The target is a TlpA disulfide reductase family protein from Anaeromyxobacter, or possibly one domain of it.

Target sequence: MSSPKHAASRLADGYHRLRRSRAARWGLELAFLLAAVLLVGTWQTRAHLERGAAPSVALPTLSGQRVALDSLRGKPVLVGFWAPWCPVCKAASRNLSWVSRLAGDRARVVTVAAAYQDLDDVRAYVREQGVDLPVLLGDDTVVRAFHVDSFPTYYFLDADGRVKRSAAGYTTTLGLLLRLLL

Starting minibinder: QVSLEDLEKVIEKALNEFDKLKAKYDPKNRPKIKVKVLEKILEEFNLDLVDAARQIFRYFSSNPDETAELNKKYGGGGNALRMAAYMLKIRLER

Predicted starting complex, target first:
């Protein structure tokens, strides 16, 4: 002879007791803390280009060819932005070469020189660091389009030309390779 | 057009302020704050922001020995100011 009203009342009482219990209060506090951490994390990553189709650009190379980034689709792509005066870029330069060698035919690695006034500085960097990767000549438009706010900055594109993730600052060969392939 | 004397005063003031930021702020947040600090300094000198940001950025490209000395004196601060000037320039040229 149990009434639906008595069953509903008991469920409501249980809910309210859970909210007042020490365990439920700690659970709510943890949930708020976790939500705050996630909110801060998403806010901190907003400076970089959001996931989605990478900007469609065509840039000249040092050899005078023009390369459309869309033409690199079909494989994962690492796009590395650097400036010729950037010491961290110089320190990480060989890491990009190793990523390209280790990835082989599974991915493509290209670089974009940016924030330079003189092509001779770009050429000197390439010579001094032994850059053996494609060097695209960036301009202020591509830097804005990719939301680059520091150097080095790396964008990891999937085979469809969509941004999977990004990284900034010194990044190890392994860190780059895992972000590129996985 | 910013005089060389004013440009050098702005550069020195900006680098001194950037040194103070190392003690106050998380390294991850300093780049955005440095752009704001530079913008404030340019306003204090009553300078055209776009022209001054361009000239500061050009200064580092045109004066490699002085850039090396500033980086030595300020722990890489010349490169940090070069970056801040570049970011301010491209924001304002939009």
């Amino acid at each position: 002879m149990s009434s639906p009203k008595h069953a509903a009342s008991r469920l409501a009482d249980g809910y309210h007791r859970l909210r007042r219990s020490r365990a439920a209060r700690w659970g709510l506090e943890l949930a708020f803390l976790l939500a705050a951490v996630l909110l801060v994390g998403t806010w901190q990553t907003r400076a970089h280009l959001e996931r989605g189709a990478a900007p469609s650009v065509a840039l000249p190379t040092l050899s005078g060819q023009r390369v459309a980034l869309d033409s690199l689709r079909g494989k994962p792509v690492l796009v590395g932005f650097w400036a010729p005066w950037c010491p961290v870029c110089k320190a990480a330069s060989r890491n990009l070469s190793w990523v390209s060698r280790l990835a082989g035919d599974r991915a493509r690695v290209v670089t974009v020189a940016a924030a330079y006034q003189d092509l001779d500085d770009v050429r000197a960097y390439v010579r001094e660091q032994g850059v053996d990767l494609p060097v695209l000549l960036g301009d202020d438009t591509v830097v804005r389009a990719f939301h680059v706010d520091s150097f080095p900055t790396y964008y990891f594109l999937d085979a469809d030309g969509r941004v999977k993730r990004s990284a900034a600052g010194y990044t190890t060969t392994l860190g780059l390779l895992l972000r590129l392939l996985l | 057009q910013v005089s060389l004397e004013d440009l050098e005063k702005v550069i020195e003031k900006a680098l001194n302020e950037f040194d103070k930021l190392k003690a106050k702020y998380d390294p991850k947040n300093r780049p955005k704050i440095k752009v704001k600090v530079l913008e404030k300094i340019l306003e204090e000198f009553n300078l055209d922001l776009v022209d001054a940001a361009r000239q500061i950025f050009r200064y580092f490209s045109s004066n490699p020995d002085e850039t090396a000395e500033l980086n030595k004196k300020y722990g890489g601060g010349g490169n940090a100011l070069r970056m801040a000037a570049y970011m301010l320039k491209i924001r304002l040229e939009r």

All structures and binding changes here come from computer predictions, and none is measured.

Problem. The starting design is the first incumbent, the best so far. Its I90, in helix 5, packs against target D140 and makes a backbone hydrogen bond with R144. Does I90->L impair predicted binding?

Solution. No; predicted binding is left about the same, and the incumbent stays. L90 keeps those contacts and adds target V143. The two hydrophobic side chains are the same size and seem to fit equally well.

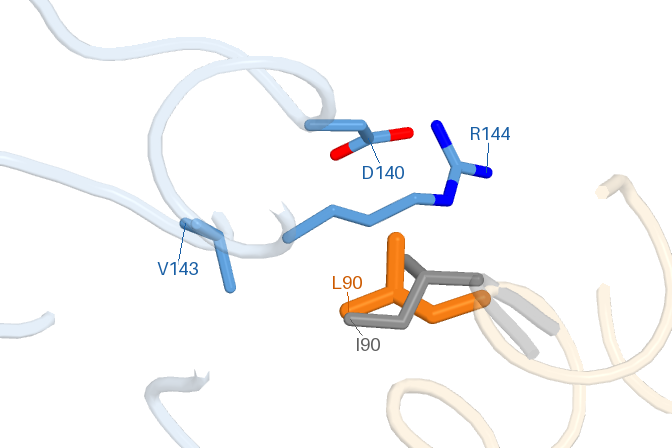
I90->L near target D140, V143 and R144, with the old side chain gray, the new one orange and target residues blue. These views use one predicted model apiece and draw its polar contacts as dashes; the text goes by what most predictions agree on, which may be fewer bonds.

Problem. Binder R94, at the C-terminal tip, only grazes target R144. Predict the consequence of R94->Q for target engagement.

Solution. Probably stronger engagement, and this mutant becomes the incumbent. Q94 packs against R144 and hydrogen-bonds to it, while binder P31, K32 and M87 gain contacts with target S150, A47 and V148, respectively. A neutral amide likely suits an arginine neighbor better than another positive charge does.

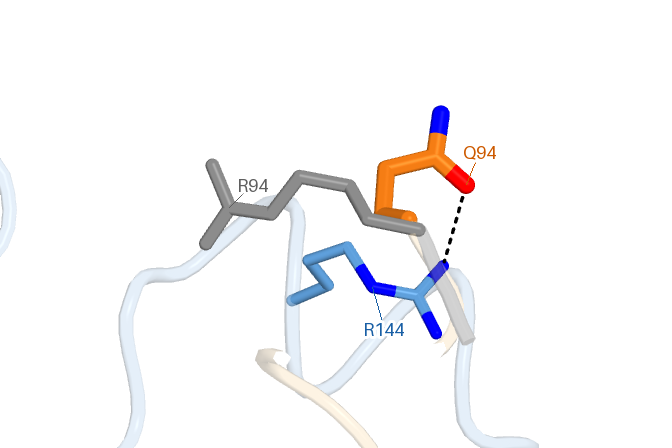
R94->Q beside target R144.

Problem. Binder F57, in helix 3, rests on target W85, A115 and Q117. M87 covers target V148 through F151, K89 forms a salt bridge with D140, and Q94 bonds to R144. Is F57->N/M87->K/K89->Y/Q94->E something I'd regret ordering, binding-wise?

Solution. Probably; predicted binding gets far worse. N57 hardly reaches Q117, K87 touches only D149, Y89 trades the salt bridge for a hydrogen bond, and E94 merely packs on R144. Lost hydrophobic packing is a likely cause, though no edit is isolated.

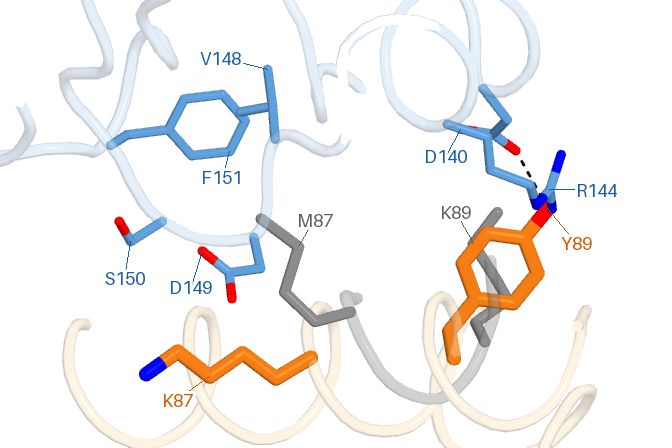
M87->K/K89->Y with target D140, R144 and V148 through F151.

Problem. Binder Y86, in helix 5, packs against target A115, D140 and F151 and hydrogen-bonds to D140. Would the Y86->F mutant outcompete the incumbent?

Solution. No, it is predicted to lose by a wide margin. F86 touches A115 and V143 but leaves D140 and F151. Only a hydroxyl is removed, so its bond to the aspartate probably anchors the ring.

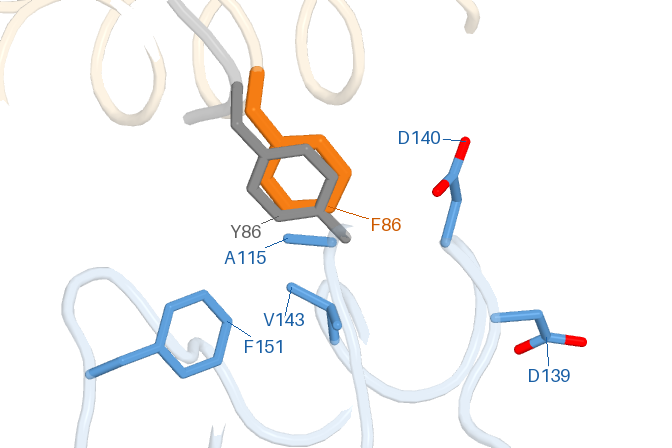
Y86->F among target A115, D139, D140, V143 and F151.

Problem. Binder E93 lies near target D140, a like charge. Where does the E93->D mutant stand relative to the incumbent?

Solution. Behind it, in the prediction. D93 no longer crowds D140 and makes a backbone hydrogen bond with R144, so the local contacts do not explain the decline. Aspartate's weaker helix preference may matter, and binder P31, K32 and F57 lose some packing.

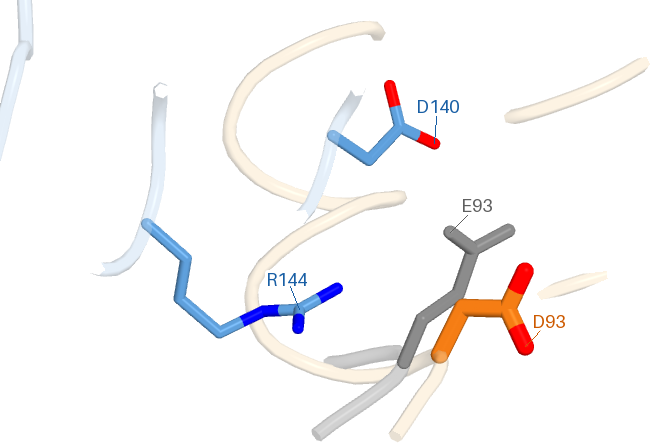
E93->D with target D140 and R144.

Problem. Binder K32, in helix 2, touches target A47, and R58 brushes Q117. N79 and R82 lie against target P87 and W85, respectively. Does K32->W/R58->N/N79->M/R82->F impair predicted binding?

Solution. Yes, severely. N58 hydrogen-bonds to Q117, and M79 and F82 both meet W85, but W32 finds no stable partner. Binder F57 loses W85, and Y86 loses its packing on D140. The new side chains may displace more useful contacts.

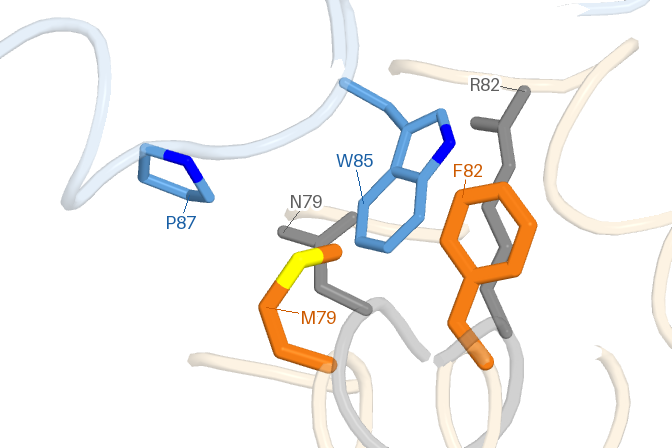
N79->M/R82->F against target W85 and P87.

Problem. Binder M83 sits against target W85, S150 and F151. F57 also rests on W85, R58 skims Q117, and E93 neighbors D140. Predict the consequence of F57->N/R58->H/M83->V/E93->D for engagement.

Solution. Probably much weaker engagement, with a shifted pose. V83 retains only W85, H58 has no lasting contact, and N57 and D93 just graze Q117 and R144. The shorter side chains likely leave gaps, and E93->D is already unfavorable alone.

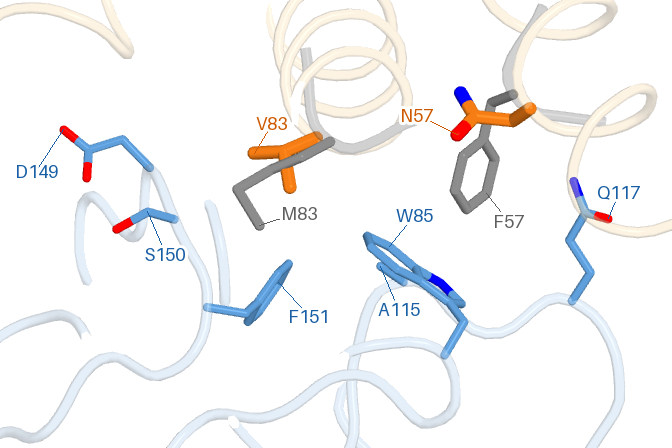
M83->V/F57->N with target W85, A115, Q117 and D149 through F151.

Problem. Binder R58 lightly touches target Q117, M87 spans V148 through F151, K89 pairs with D140, and I90 contacts D140, V143 and R144. Would I regret ordering R58->Y/M87->E/K89->R/I90->A?

Solution. Probably; predicted binding is far worse, and the model cannot place the binder reliably. With no contacts to read, one can only suspect that E87 repels target D149 and that A90 leaves a hollow.

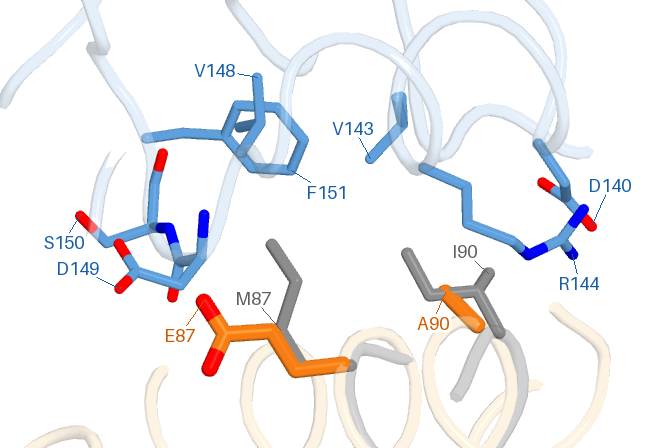
M87->E/I90->A laid onto the earlier pose, with target D140, V143, R144 and V148 through F151.

Problem. Binder L70, in helix 4, has no regular target partner. N79 touches target P87, R82 touches W85, and Y86 bonds to D140. Would L70->Y/N79->T/R82->Q/Y86->F outcompete the incumbent?

Solution. No, it is expected to lose heavily. The binder adopts a different pose, in which none of the edited residues holds a consistent contact. Y86->F is costly alone and may account for much of this.

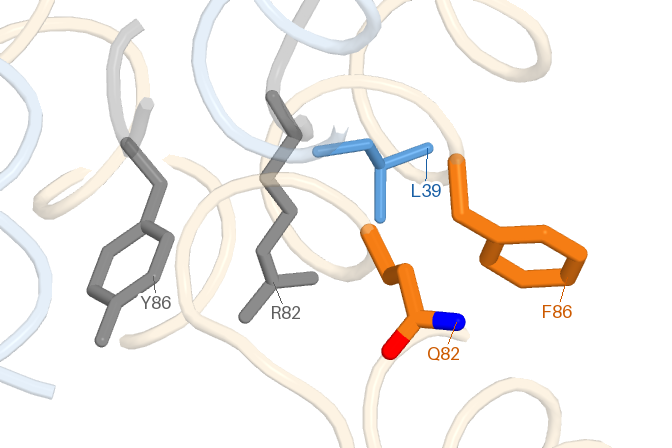
Y86->F/R82->Q with the old binder laid onto the new pose, near target L39.

Problem. Binder M83 and M87, a helical turn apart, together cover target W85 and V148 through F151. K32 meets A47, and R58 brushes Q117. Where does K32->E/R58->V/M83->V/M87->E stand against the incumbent?

Solution. Far behind in the prediction, with no trustworthy pose. Replacing both methionines plausibly strips away packing, and the added negative charge may be unwelcome near target D149.

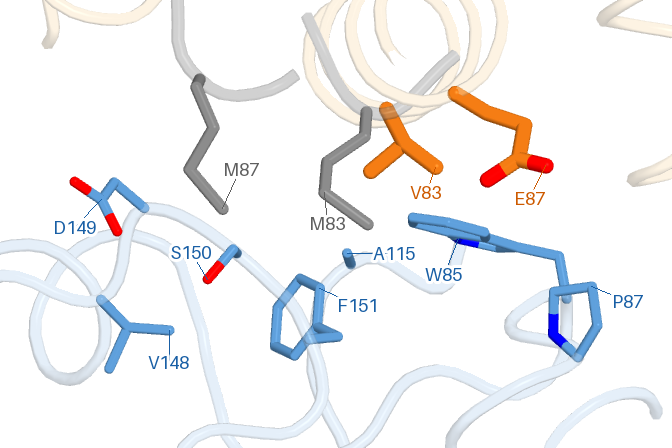
M83->V/M87->E with target W85, P87, A115 and V148 through F151.

Problem. Binder K32 touches target A47, N79 touches P87, M87 lies along V148 through F151, and I90 meets D140, V143 and R144. Does K32->S/N79->L/M87->V/I90->M impair predicted binding?

Solution. Yes, greatly. S32 is out of contact, L79 keeps P87, V87 reaches only D149, and M90 holds V143 and R144 but loses D140. Hydrophobicity alone may be insufficient at 87 without methionine's reach, although the other edits could contribute.

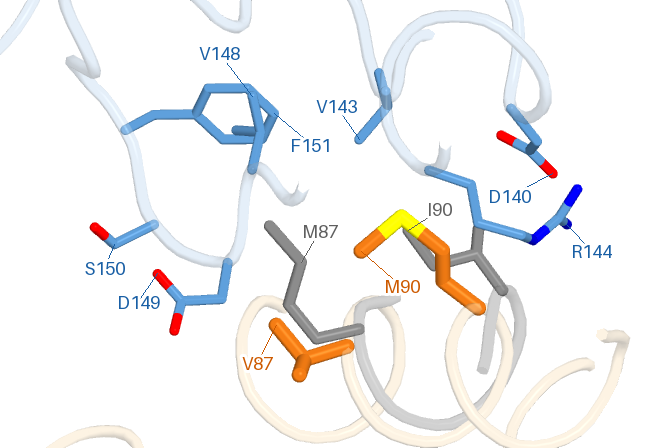
I90->M/M87->V with target D140, V143, R144 and V148 through F151.

Problem. Binder K89, in helix 5, forms a salt bridge with target D140. Predict the consequence of K89->L for engagement.

Solution. Probably weaker engagement. L89 makes no persistent target contact, and binder K32 loses A47. Leucine cannot pair with a carboxylate, which suggests that the positive charge is useful here.

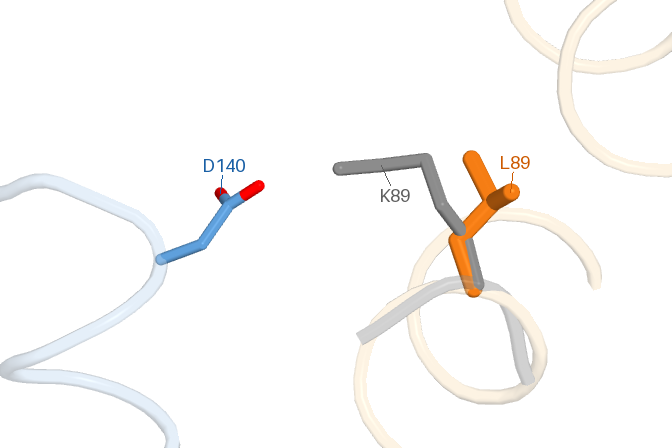
K89->L near target D140.

Problem. Binder N29 makes no steady contact, R58 grazes target Q117, R82 leans on W85, and M83 touches W85, S150 and F151. Is N29->P/R58->D/R82->E/M83->S an order I'd regret?

Solution. Probably; computed binding falls sharply, and no dependable pose emerges. Proline may disturb helix 2, serine offers little packing, and two charge reversals could repel the target's aspartates. These possibilities cannot be separated.

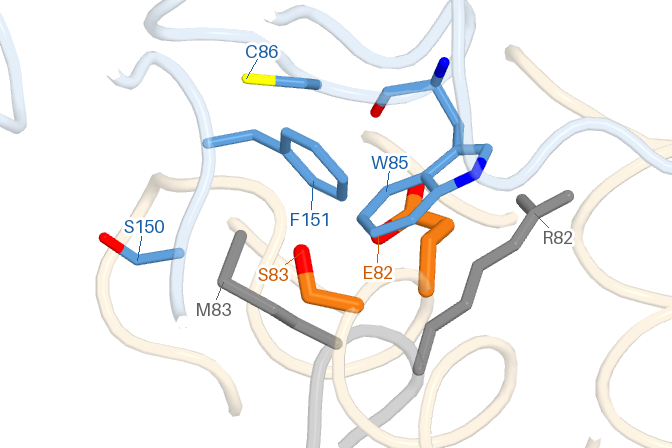
M83->S/R82->E laid onto the earlier pose, with target W85, C86, S150 and F151.

Problem. Binder S61, in helix 3, hydrogen-bonds to target Q117. N79 touches P87, M83 packs on W85, S150 and F151, and K89 pairs with D140. Would S61->N/N79->T/M83->Q/K89->R outcompete the incumbent?

Solution. Yes, the model says it would, and it becomes the new incumbent. N61 adds packing to the Q117 bond, T79 touches both W85 and P87, and R89 preserves the salt bridge. Q83 keeps W85 and S150 and hydrogen-bonds to the backbone of F151, while binder K32 moves from A47 to D149. Glutamine may combine methionine's reach with a useful polar tip, but the credit belongs to the set.

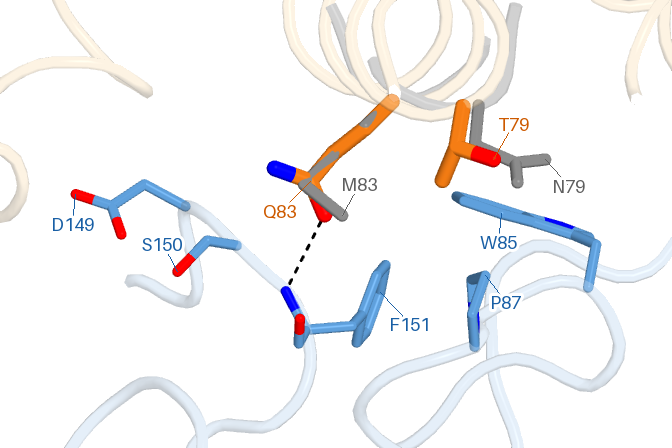
M83->Q/N79->T with target W85, P87 and D149 through F151.

Problem. In the new incumbent, P31 touches target S150, F57 rests on W85 and Q117, T79 meets W85 and P87, and Y86 bonds to D140. Where does P31->L/F57->G/T79->Y/Y86->N stand?

Solution. Far behind, by prediction, and its placement is uncertain. Removing the aromatic rings at 57 and 86 likely takes away central packing, and tyrosine may be too bulky at 79.

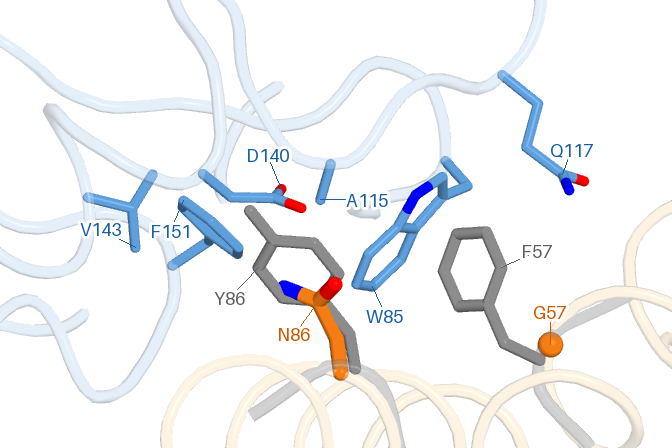
Y86->N/F57->G laid onto the earlier pose, with target W85, A115, Q117, D140, V143 and F151.

Problem. Binder Y86 still packs on target A115, D140 and F151 and hydrogen-bonds to D140. Does Y86->F impair predicted binding in this background?

Solution. Yes, though less drastically than before. F86 keeps A115 and F151 and picks up V143, which binder I90 loses. Contact with D140 again disappears, supporting the inference that the hydroxyl matters.

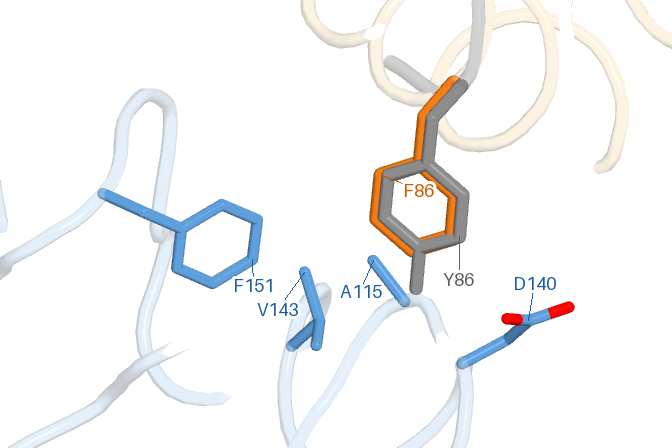
Y86->F among target A115, D140, V143 and F151.

Problem. Binder D19, in helix 1, has no consistent contact with the target. Predict the consequence of D19->E for engagement.

Solution. Probably no appreciable change, so the incumbent stays. E19 also sits clear of the target, and keeping the same charge away from the interface likely alters little.

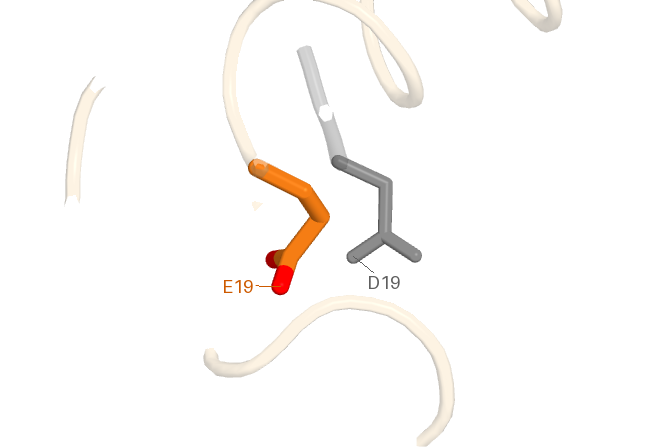
D19->E, with no target residue close enough to draw.

The overall best design carries S61->N/N79->T/M83->Q/K89->R/R94->Q. It is predicted to bind far better than the start, with a confidently modelled interface.

Final sequence: QVSLEDLEKVIEKALNEFDKLKAKYDPKNRPKIKVKVLEKILEEFNLDLVDAARQIFRYFNSNPDETAELNKKYGGGGTALRQAAYMLRIRLEQ

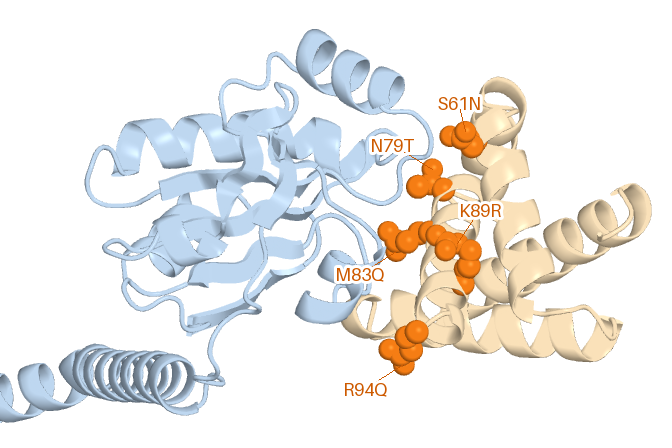
The final complex, with the target pale blue, the binder pale orange and side chains that differ from the start as orange spheres.

The predictions favor a binder whose helix 5 meets target D140 with both a tyrosine hydroxyl at 86 and a positive side chain at 89. Isoleucine or leucine suits 90, beside target V143, and neutral glutamine does better than arginine at 94, beside R144. Glutamate is preferred to aspartate at 93, despite the nearby like charge.

The remaining preferences rest on combined edits and are less certain. Around target W85 and P87, the predictions favor aromatic F57, compact T79 and long R82, with N61 bonding to target Q117. Along target V148 through F151, they favor side chains with reach, Q83 and M87, supported by P31 on S150 and a salt bridge from K32 to D149. They argue against removing the hydroxyl at 86 or the charge at 89, shrinking 57, 83 or 87, and bringing acidic side chains near target D149.